# Tuning a nanobody against a Roadblock/LC7 protein

The target was a Roadblock/LC7 domain-containing protein from a Gemmatimonadales bacterium. Its binding site combined a helix face, strand residues and neighboring loops.

Target sequence: MSPTNAVLERVTRVPGVRGSLLISGTDGLVVAERLMDGIDGRAIAALAANLIQRLVRATAGAGMRIPTFVHLRGNTGSVLAAPGRNDLVLVALAGVDANLGLARVEMLDAVGRLA

Starting nanobody: QVQLVESGGGSVQAGGSLRLSCAASGNYLDDYVIGWFRQAPGKEREGVAALKWEGGSTYYADSVKGRFTVSLDNAKNTVYLQMNSLKPEDTALYYCAALPSLFTGRALPADAYDYWGQGTQVTVSA

Co-folded model of the target and the binder:
């Protein structure tokens, strides 16, 4: 099993995580995905890349460290993103009842392994 | 918030060498790629070389490979561009610039960079 597939499998196993993606932070292209049926991986990747690019520039402009974890909470669930090394971003889609604490721990560990 | 100051420019005959310095200041410099760029009169600014602060990965334009070397002195927060075998076409105003490391895939295009130094002139006579 490839390192990217192993990472996505571990993240997706977290209770309530609906799927995960590894994307290019620079261009939003999907490098790998583990998604439930009906989820448009390309649309999610494009949105996540755009958000992360804007946040990275804003935090840099404010003299802050580049974000290590981003949580966008909506009423139907959450989008979680962890910028990694080598211009990769790990993204997870979580339901409203997901174990968000565990998801964060697993995602941060995963980006460290891909470095 | 990153500030960059170039130095080390000057005049040299073709075949000679120069070393440019990019002194960086600001918080969390290890979050950045430092790139070297040049602009000759009447030409667009072009990427020359870049170095990822964390990990030390380097990138070079084809026109300078084997002649130029980028390096980091972490203790001095300074990135160097060693330019050897200089040619008259290397004559330009040289800049250093900073790019958040997430965007390392765009380390050579000038339009990817947000923070720029003032430039230092390099003149190579035939």
């Amino acid at each position: 099993m490839s390192p990217t597939n192993a990472v996505l499998e571990r993240v997706t196993r977290v209770p309530g995580v609906r799927g995960s993606l590894l994307i290019s932070g620079t261009d939003g292209l999907v490098v790998a995905e583990r998604l439930m049926d009906g989820i448009d991986g390309r649309a999610i990747a494009a949105l996540a890349a755009n958000l992360i690019q804007r946040l990275v520039r804003a935090t840099a402009g404010a003299g802050m460290r580049i974000p290590t974890f981003v949580h966008l909470r909506g009423n139907t669930g959450s989008v979680l993103a962890a910028p990694g090394r080598n211009d990769l971003v790990l993204v997870a889609l979580a339901g409203v009842d997901a174990n968000l604490g565990l998801a964060r721990v697993e995602m941060l560990d995963a980006v460290g392994r891909l470095a | 918030q990153v500030q960059l100051v170039e130095s080390g420019g000057g005049s040299v005959q073709a075949g000679g060498s120069l070393r440019l310095s990019c002194a960086a200041s600001g918080n969390y410099l290890d979050d950045y790629v430092i790139g070297w760029f040049r602009q000759a009169p009447g030409k667009e600014r072009e990427g020359v070389a870049a170095l990822k602060w964390e990990g030390g990965s380097t990138y070079y334009a084809d026109s300078v490979k084997g002649r130029f070397t980028v390096s980091l002195d972490n203790a001095k927060n300074t990135v160097y561009l060693q330019m050897n075998s200089l040619k008259p076409e290397d004559t330009a105003l040289y800049y250093c610039a900073a790019l958040p490391s997430l965007f390392t895939g765009r380390a050579l295009p000038a339009d990817a960079y947000d923070y720029w130094g003032q430039g230092t002139q390099v003149t190579v006579s035939a």

A script chose the swaps, applying each set to the best design so far, called the parent sequence. All structures and outcomes here were computed predictions, not laboratory measurements. Numbering runs sequentially along each chain, without an antibody scheme.

## 1. Y28V/F103M

The nanobody's Y28, in binding loop CDR1, lay against target M64 and R65, while F103 in CDR3 covered target helix residues Q53, V56 and R57. Predicted affinity decreased sharply. The variant could not be placed reliably, so contacts could not explain the loss.

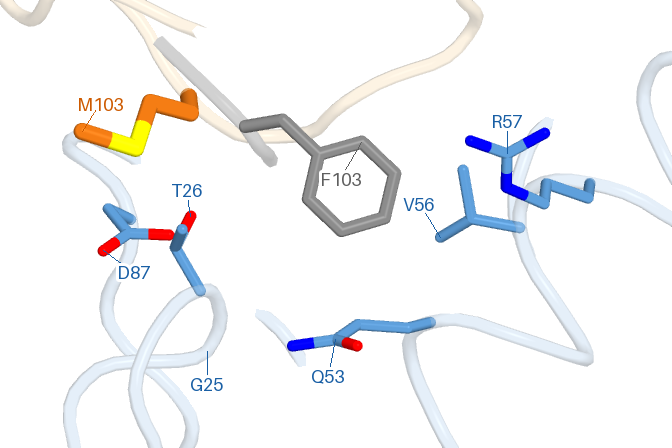
F103M near target G25, T26, Q53, V56, R57 and D87, with the old side chain gray, the new one orange and the target blue. Each close-up shows one of several predicted models, with close polar atoms joined by dashes; the description keeps to bonds found in a majority of the models.

## 2. Y28N/Y115H

This variant replaced Y28 along with CDR3's Y115, which hydrogen-bonded to the backbone of target G61. The pair was predicted to weaken binding. N28 kept target R65 and bonded to the G63 backbone but left M64, and H115 had no stable contact. Either swap could have been responsible.

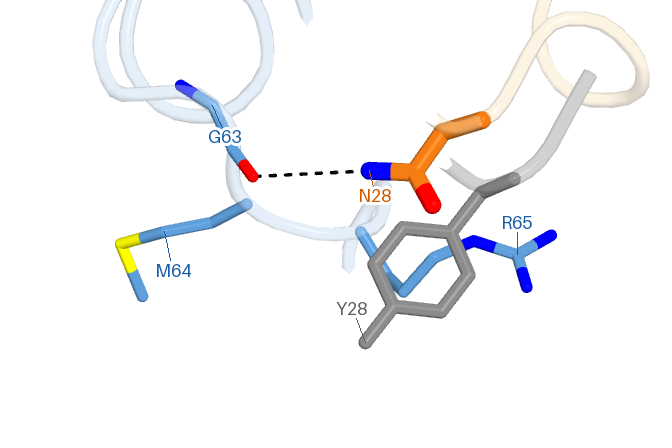
Y28N beside target G63, M64 and R65.

## 3. L102F

L102 in CDR3 rested against target G25 and D87. Phenylalanine was predicted to strengthen binding, and this variant became the parent sequence. The ring kept those partners and reached target I52, V56, P83 and V89, probably filling a hydrophobic pocket more completely.

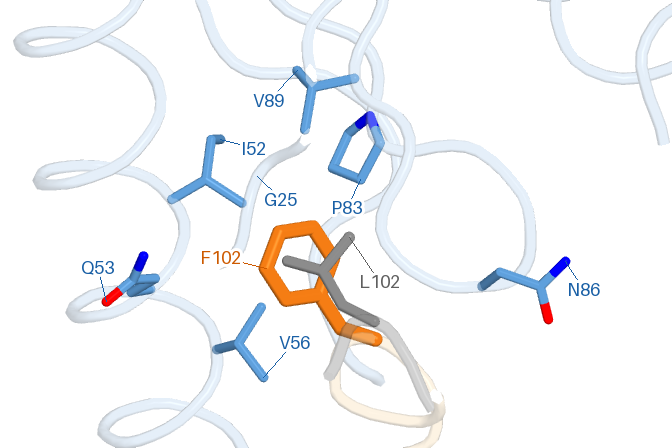
L102F among target G25, I52, V56, P83 and V89.

## 4. P109R/Y115N

Within CDR3, P109 had no lasting target contact, while Y115 bonded to the backbone of target G61. Predicted affinity increased, and both swaps joined the parent sequence. Neither new residue steadily touched the target. Binder R106 gained a salt bridge to target D27, and F102 reached target T26, suggesting an indirect effect on the loop that could not be assigned to either swap.

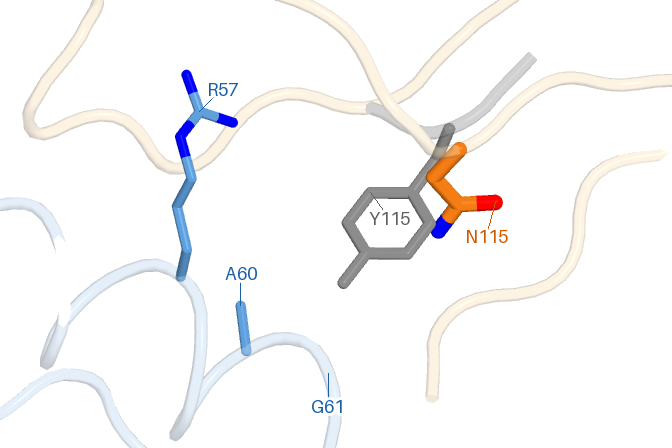
Y115N near target R57, A60 and G61.

## 5. N27D

The binder's N27, in CDR1, only grazed target G63. Aspartate was predicted to be harmless but no better, so it was not kept. It also just brushed G63, as might suit a peripheral position.

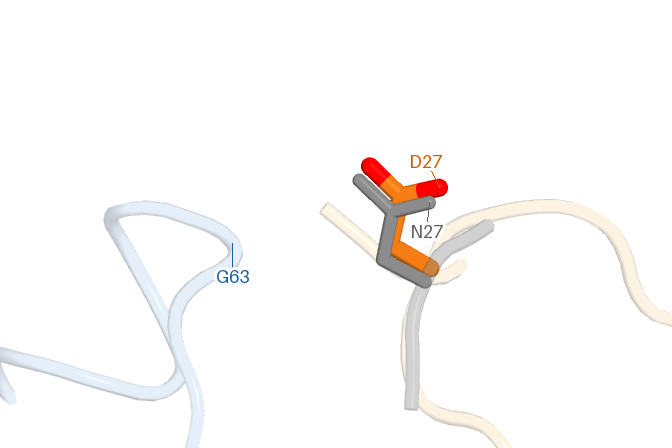
N27D beside target G63.

## 6. F102I

Binder F102 sat among target G25, T26, I52, V56, P83, D87 and V89. Isoleucine was predicted to diminish binding greatly. Only V56 and P83 remained in contact, so the shorter, branched side chain apparently could not span the pocket.

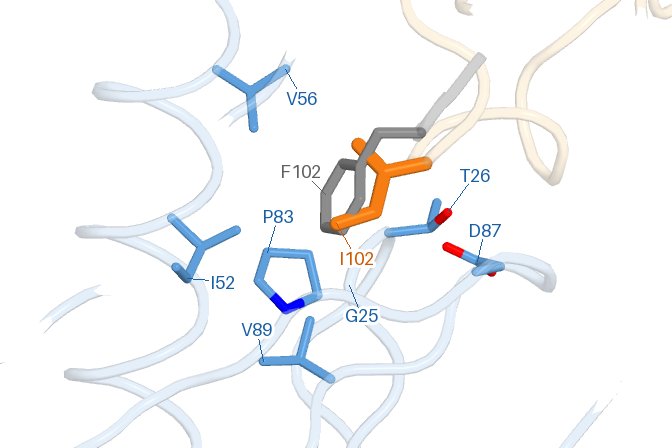
F102I among target G25, I52, V56, P83, D87 and V89.

## 7. Y32H

Y32 in CDR1 leaned on target A60. With histidine, predicted affinity stayed about level, and the parent sequence stood. H32 scarcely reached A60 and binder R106 lost its salt bridge, suggesting that neither contact was essential.

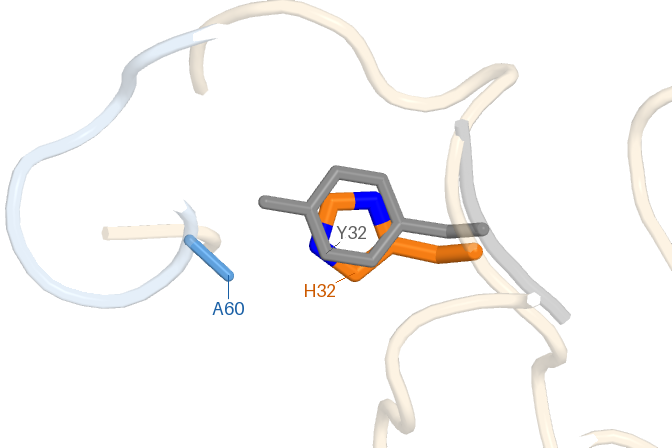
Y32H beside target A60.

## 8. D31Y

CDR1's D31 formed a salt bridge with target R65 and a hydrogen bond to the I66 backbone. The variant was inferior by the score. Tyrosine touched both residues and hydrogen-bonded to R65, but the salt bridges from binder positions 30 and 31 vanished. The positive arginine likely preferred acidic partners.

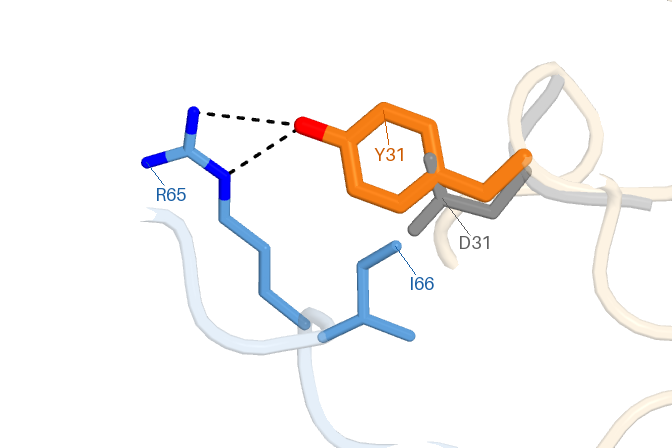
D31Y beside target R65 and I66.

## 9. Y28F/F102L

Binder Y28 lay along target G63, M64 and R65, and F102 occupied the pocket. Together, these swaps were predicted to be harmful. F28 lost G63, while L102 retained only target G25, V56 and D87. Poorer pocket filling was a plausible cause, though the effect of Y28F was not isolated.

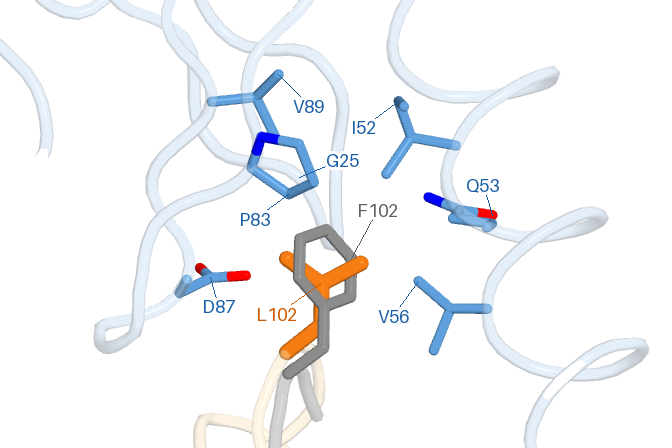
F102L among target G25, I52, V56, P83, D87 and V89.

## 10. F103A

The binder's F103 ring contacted target T26, Q53, V56 and R57. Trimming it to alanine decreased predicted affinity steeply. A103 merely skimmed target T26 and D87, and neighboring F102 lost its hold on both. The ring at 103 probably supported its neighbor as well as covering the helix.

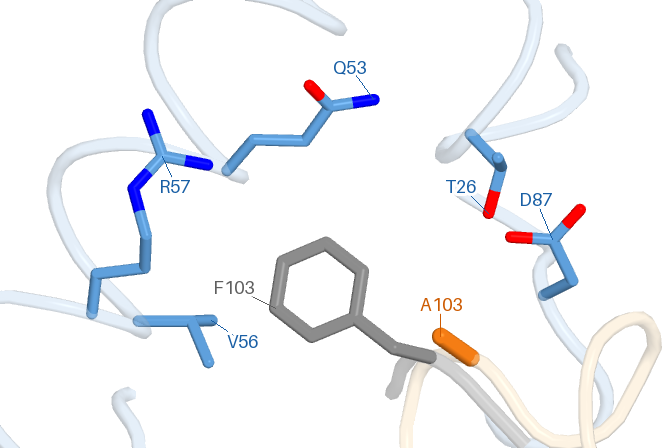
F103A near target T26, Q53, V56, R57 and D87.

## 11. F102D/F103I

Here both binder rings were replaced, F102 in the pocket and F103 against the helix. The variant was far inferior by the score. D102 hardly reached target N86 and D87, and I103 touched only I52. A negative charge likely suited neither the nonpolar pocket nor acidic D87, although both swaps may have contributed.

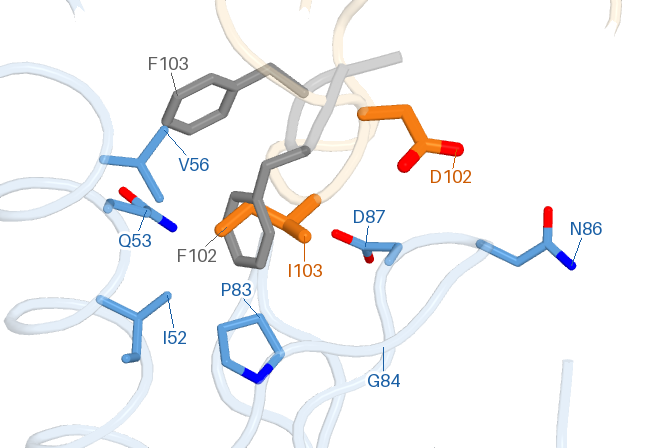
F102D/F103I near target I52, Q53, V56, P83, N86 and D87.

## 12. Y28Q

Binder Y28 rested along the target loop from G63 to R65. Glutamine was predicted to weaken binding. It still touched M64 and R65 and hydrogen-bonded to the G63 backbone, while binder R106 lost its salt bridge and sat near the like-charged target R57. A flexible amide seemed a poor substitute for a broad ring.

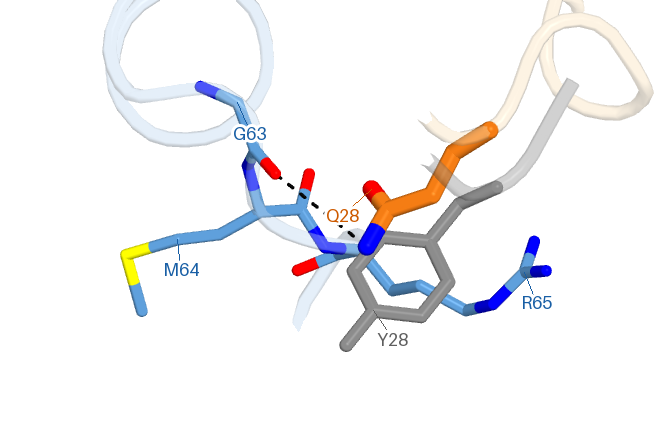
Y28Q beside target G63, M64 and R65.

## 13. V33I/F102L

V33 in CDR1 had no consistent target partner, whereas F102 spanned the pocket. Predicted affinity decreased. I33 likewise found no partner, and L102 held only target V56 and D87, making the missing ring the likelier cause.

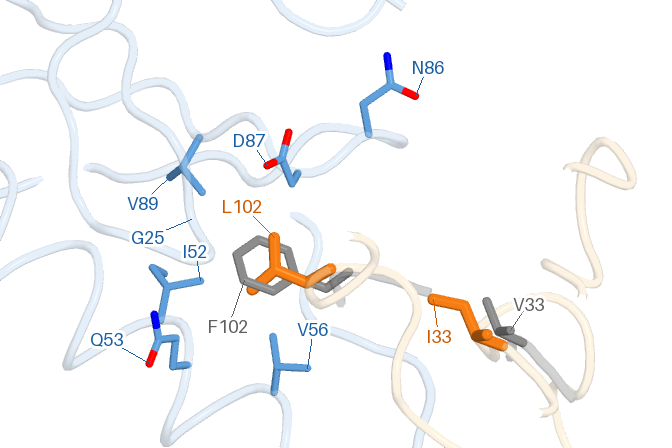
The V33I/F102L variant near target G25, I52, V56, D87 and V89.

## 14. R106Y

CDR3's R106 touched target T26 and paired with the charge of target D27. The swap left predicted binding essentially unchanged and was not carried forward. Tyrosine stayed against T26 and hydrogen-bonded to its backbone, perhaps offsetting the lost salt bridge.

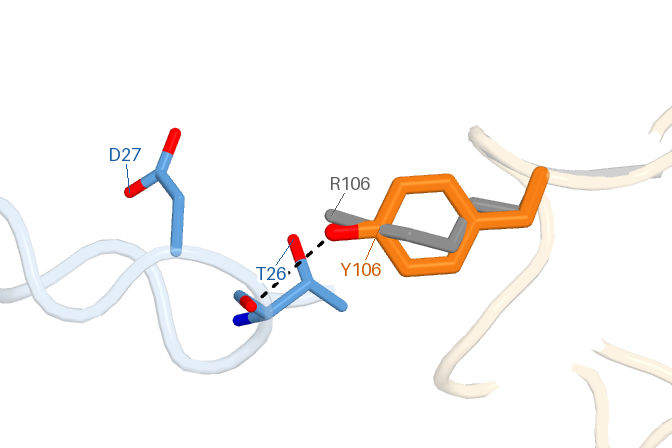
R106Y beside target T26 and D27.

## 15. N27D/F102Y

Binder N27 lightly brushed target G63, while F102 filled the pocket. This combination was predicted to diminish binding. The aspartate still grazed G63, and Y102 kept the ring's partners except target T26. Since N27D alone had been neutral, tyrosine was the likely cause, possibly because its hydroxyl was costly to bury.

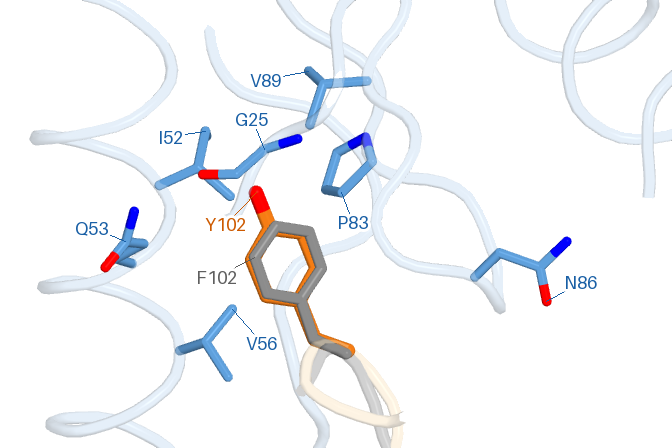
F102Y among target G25, I52, V56, P83 and V89.

## 16. F103S

Binder F103 stretched between target T26 and the helix. Serine was predicted to be very harmful. It touched and hydrogen-bonded to target D87 but lost the helix contacts. A small polar group apparently could not replace the ring's broad surface.

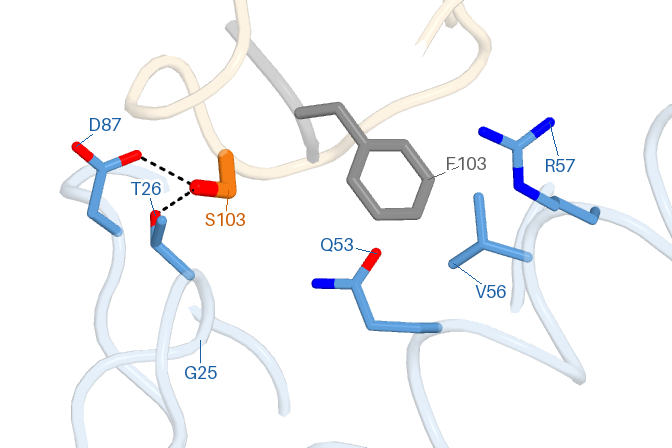
F103S near target T26, Q53, V56, R57 and D87.

## 17. F102L

The binder's pocket residue F102, whose partners included target I52, P83 and V89, reverted to leucine with no accompanying swap. Predicted affinity decreased. Leucine kept only target G25, V56 and D87, supporting the idea that incomplete filling had also hurt variants 9 and 13.

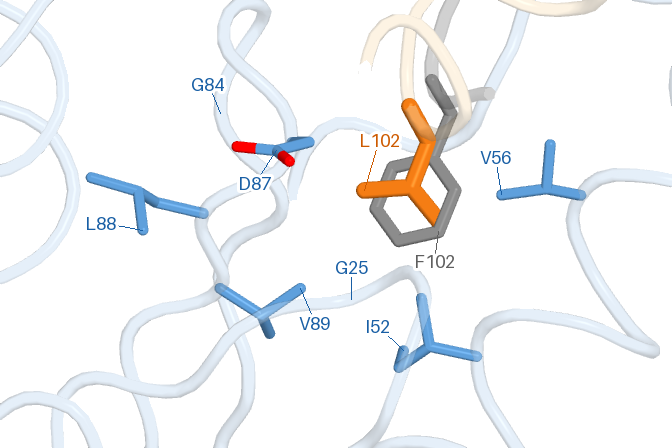
F102L among target G25, I52, V56, D87 and V89.

## What this target wants

The best design was variant 4, carrying L102F/P109R/Y115N. It was far superior to the start by the score, and its interface was predicted with confidence.

Final sequence: QVQLVESGGGSVQAGGSLRLSCAASGNYLDDYVIGWFRQAPGKEREGVAALKWEGGSTYYADSVKGRFTVSLDNAKNTVYLQMNSLKPEDTALYYCAALPSFFTGRALRADAYDNWGQGTQVTVSA

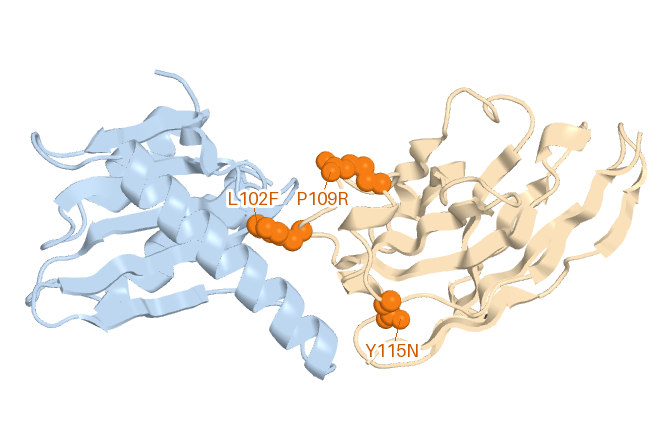
The final complex, with the target pale blue, the binder pale orange and side chains that differ from the start as orange spheres.

Above all, the predictions favored adjacent phenylalanines in CDR3. Binder F102 filled the pocket lined by target I52, V56, P83 and V89, where leucine fell short and isoleucine did much worse. Variants carrying tyrosine or aspartate there also lost ground. Binder F103 covered target Q53, V56 and R57, and every variant replacing it fared far worse, including alanine and serine alone.

In CDR1, the predictions favored tyrosine at 28 along the target's G63 to R65 loop, with acidic D30 and D31 facing R65. Binder positions 27, 32 and 106 tolerated the single swaps tried, while R109 and N115 were predicted to help as a pair without steady contacts of their own. The changes to avoid, by these models, were shrinking the rings at 28, 102 or 103, adding polarity to the pocket, and removing the negative charge at 31.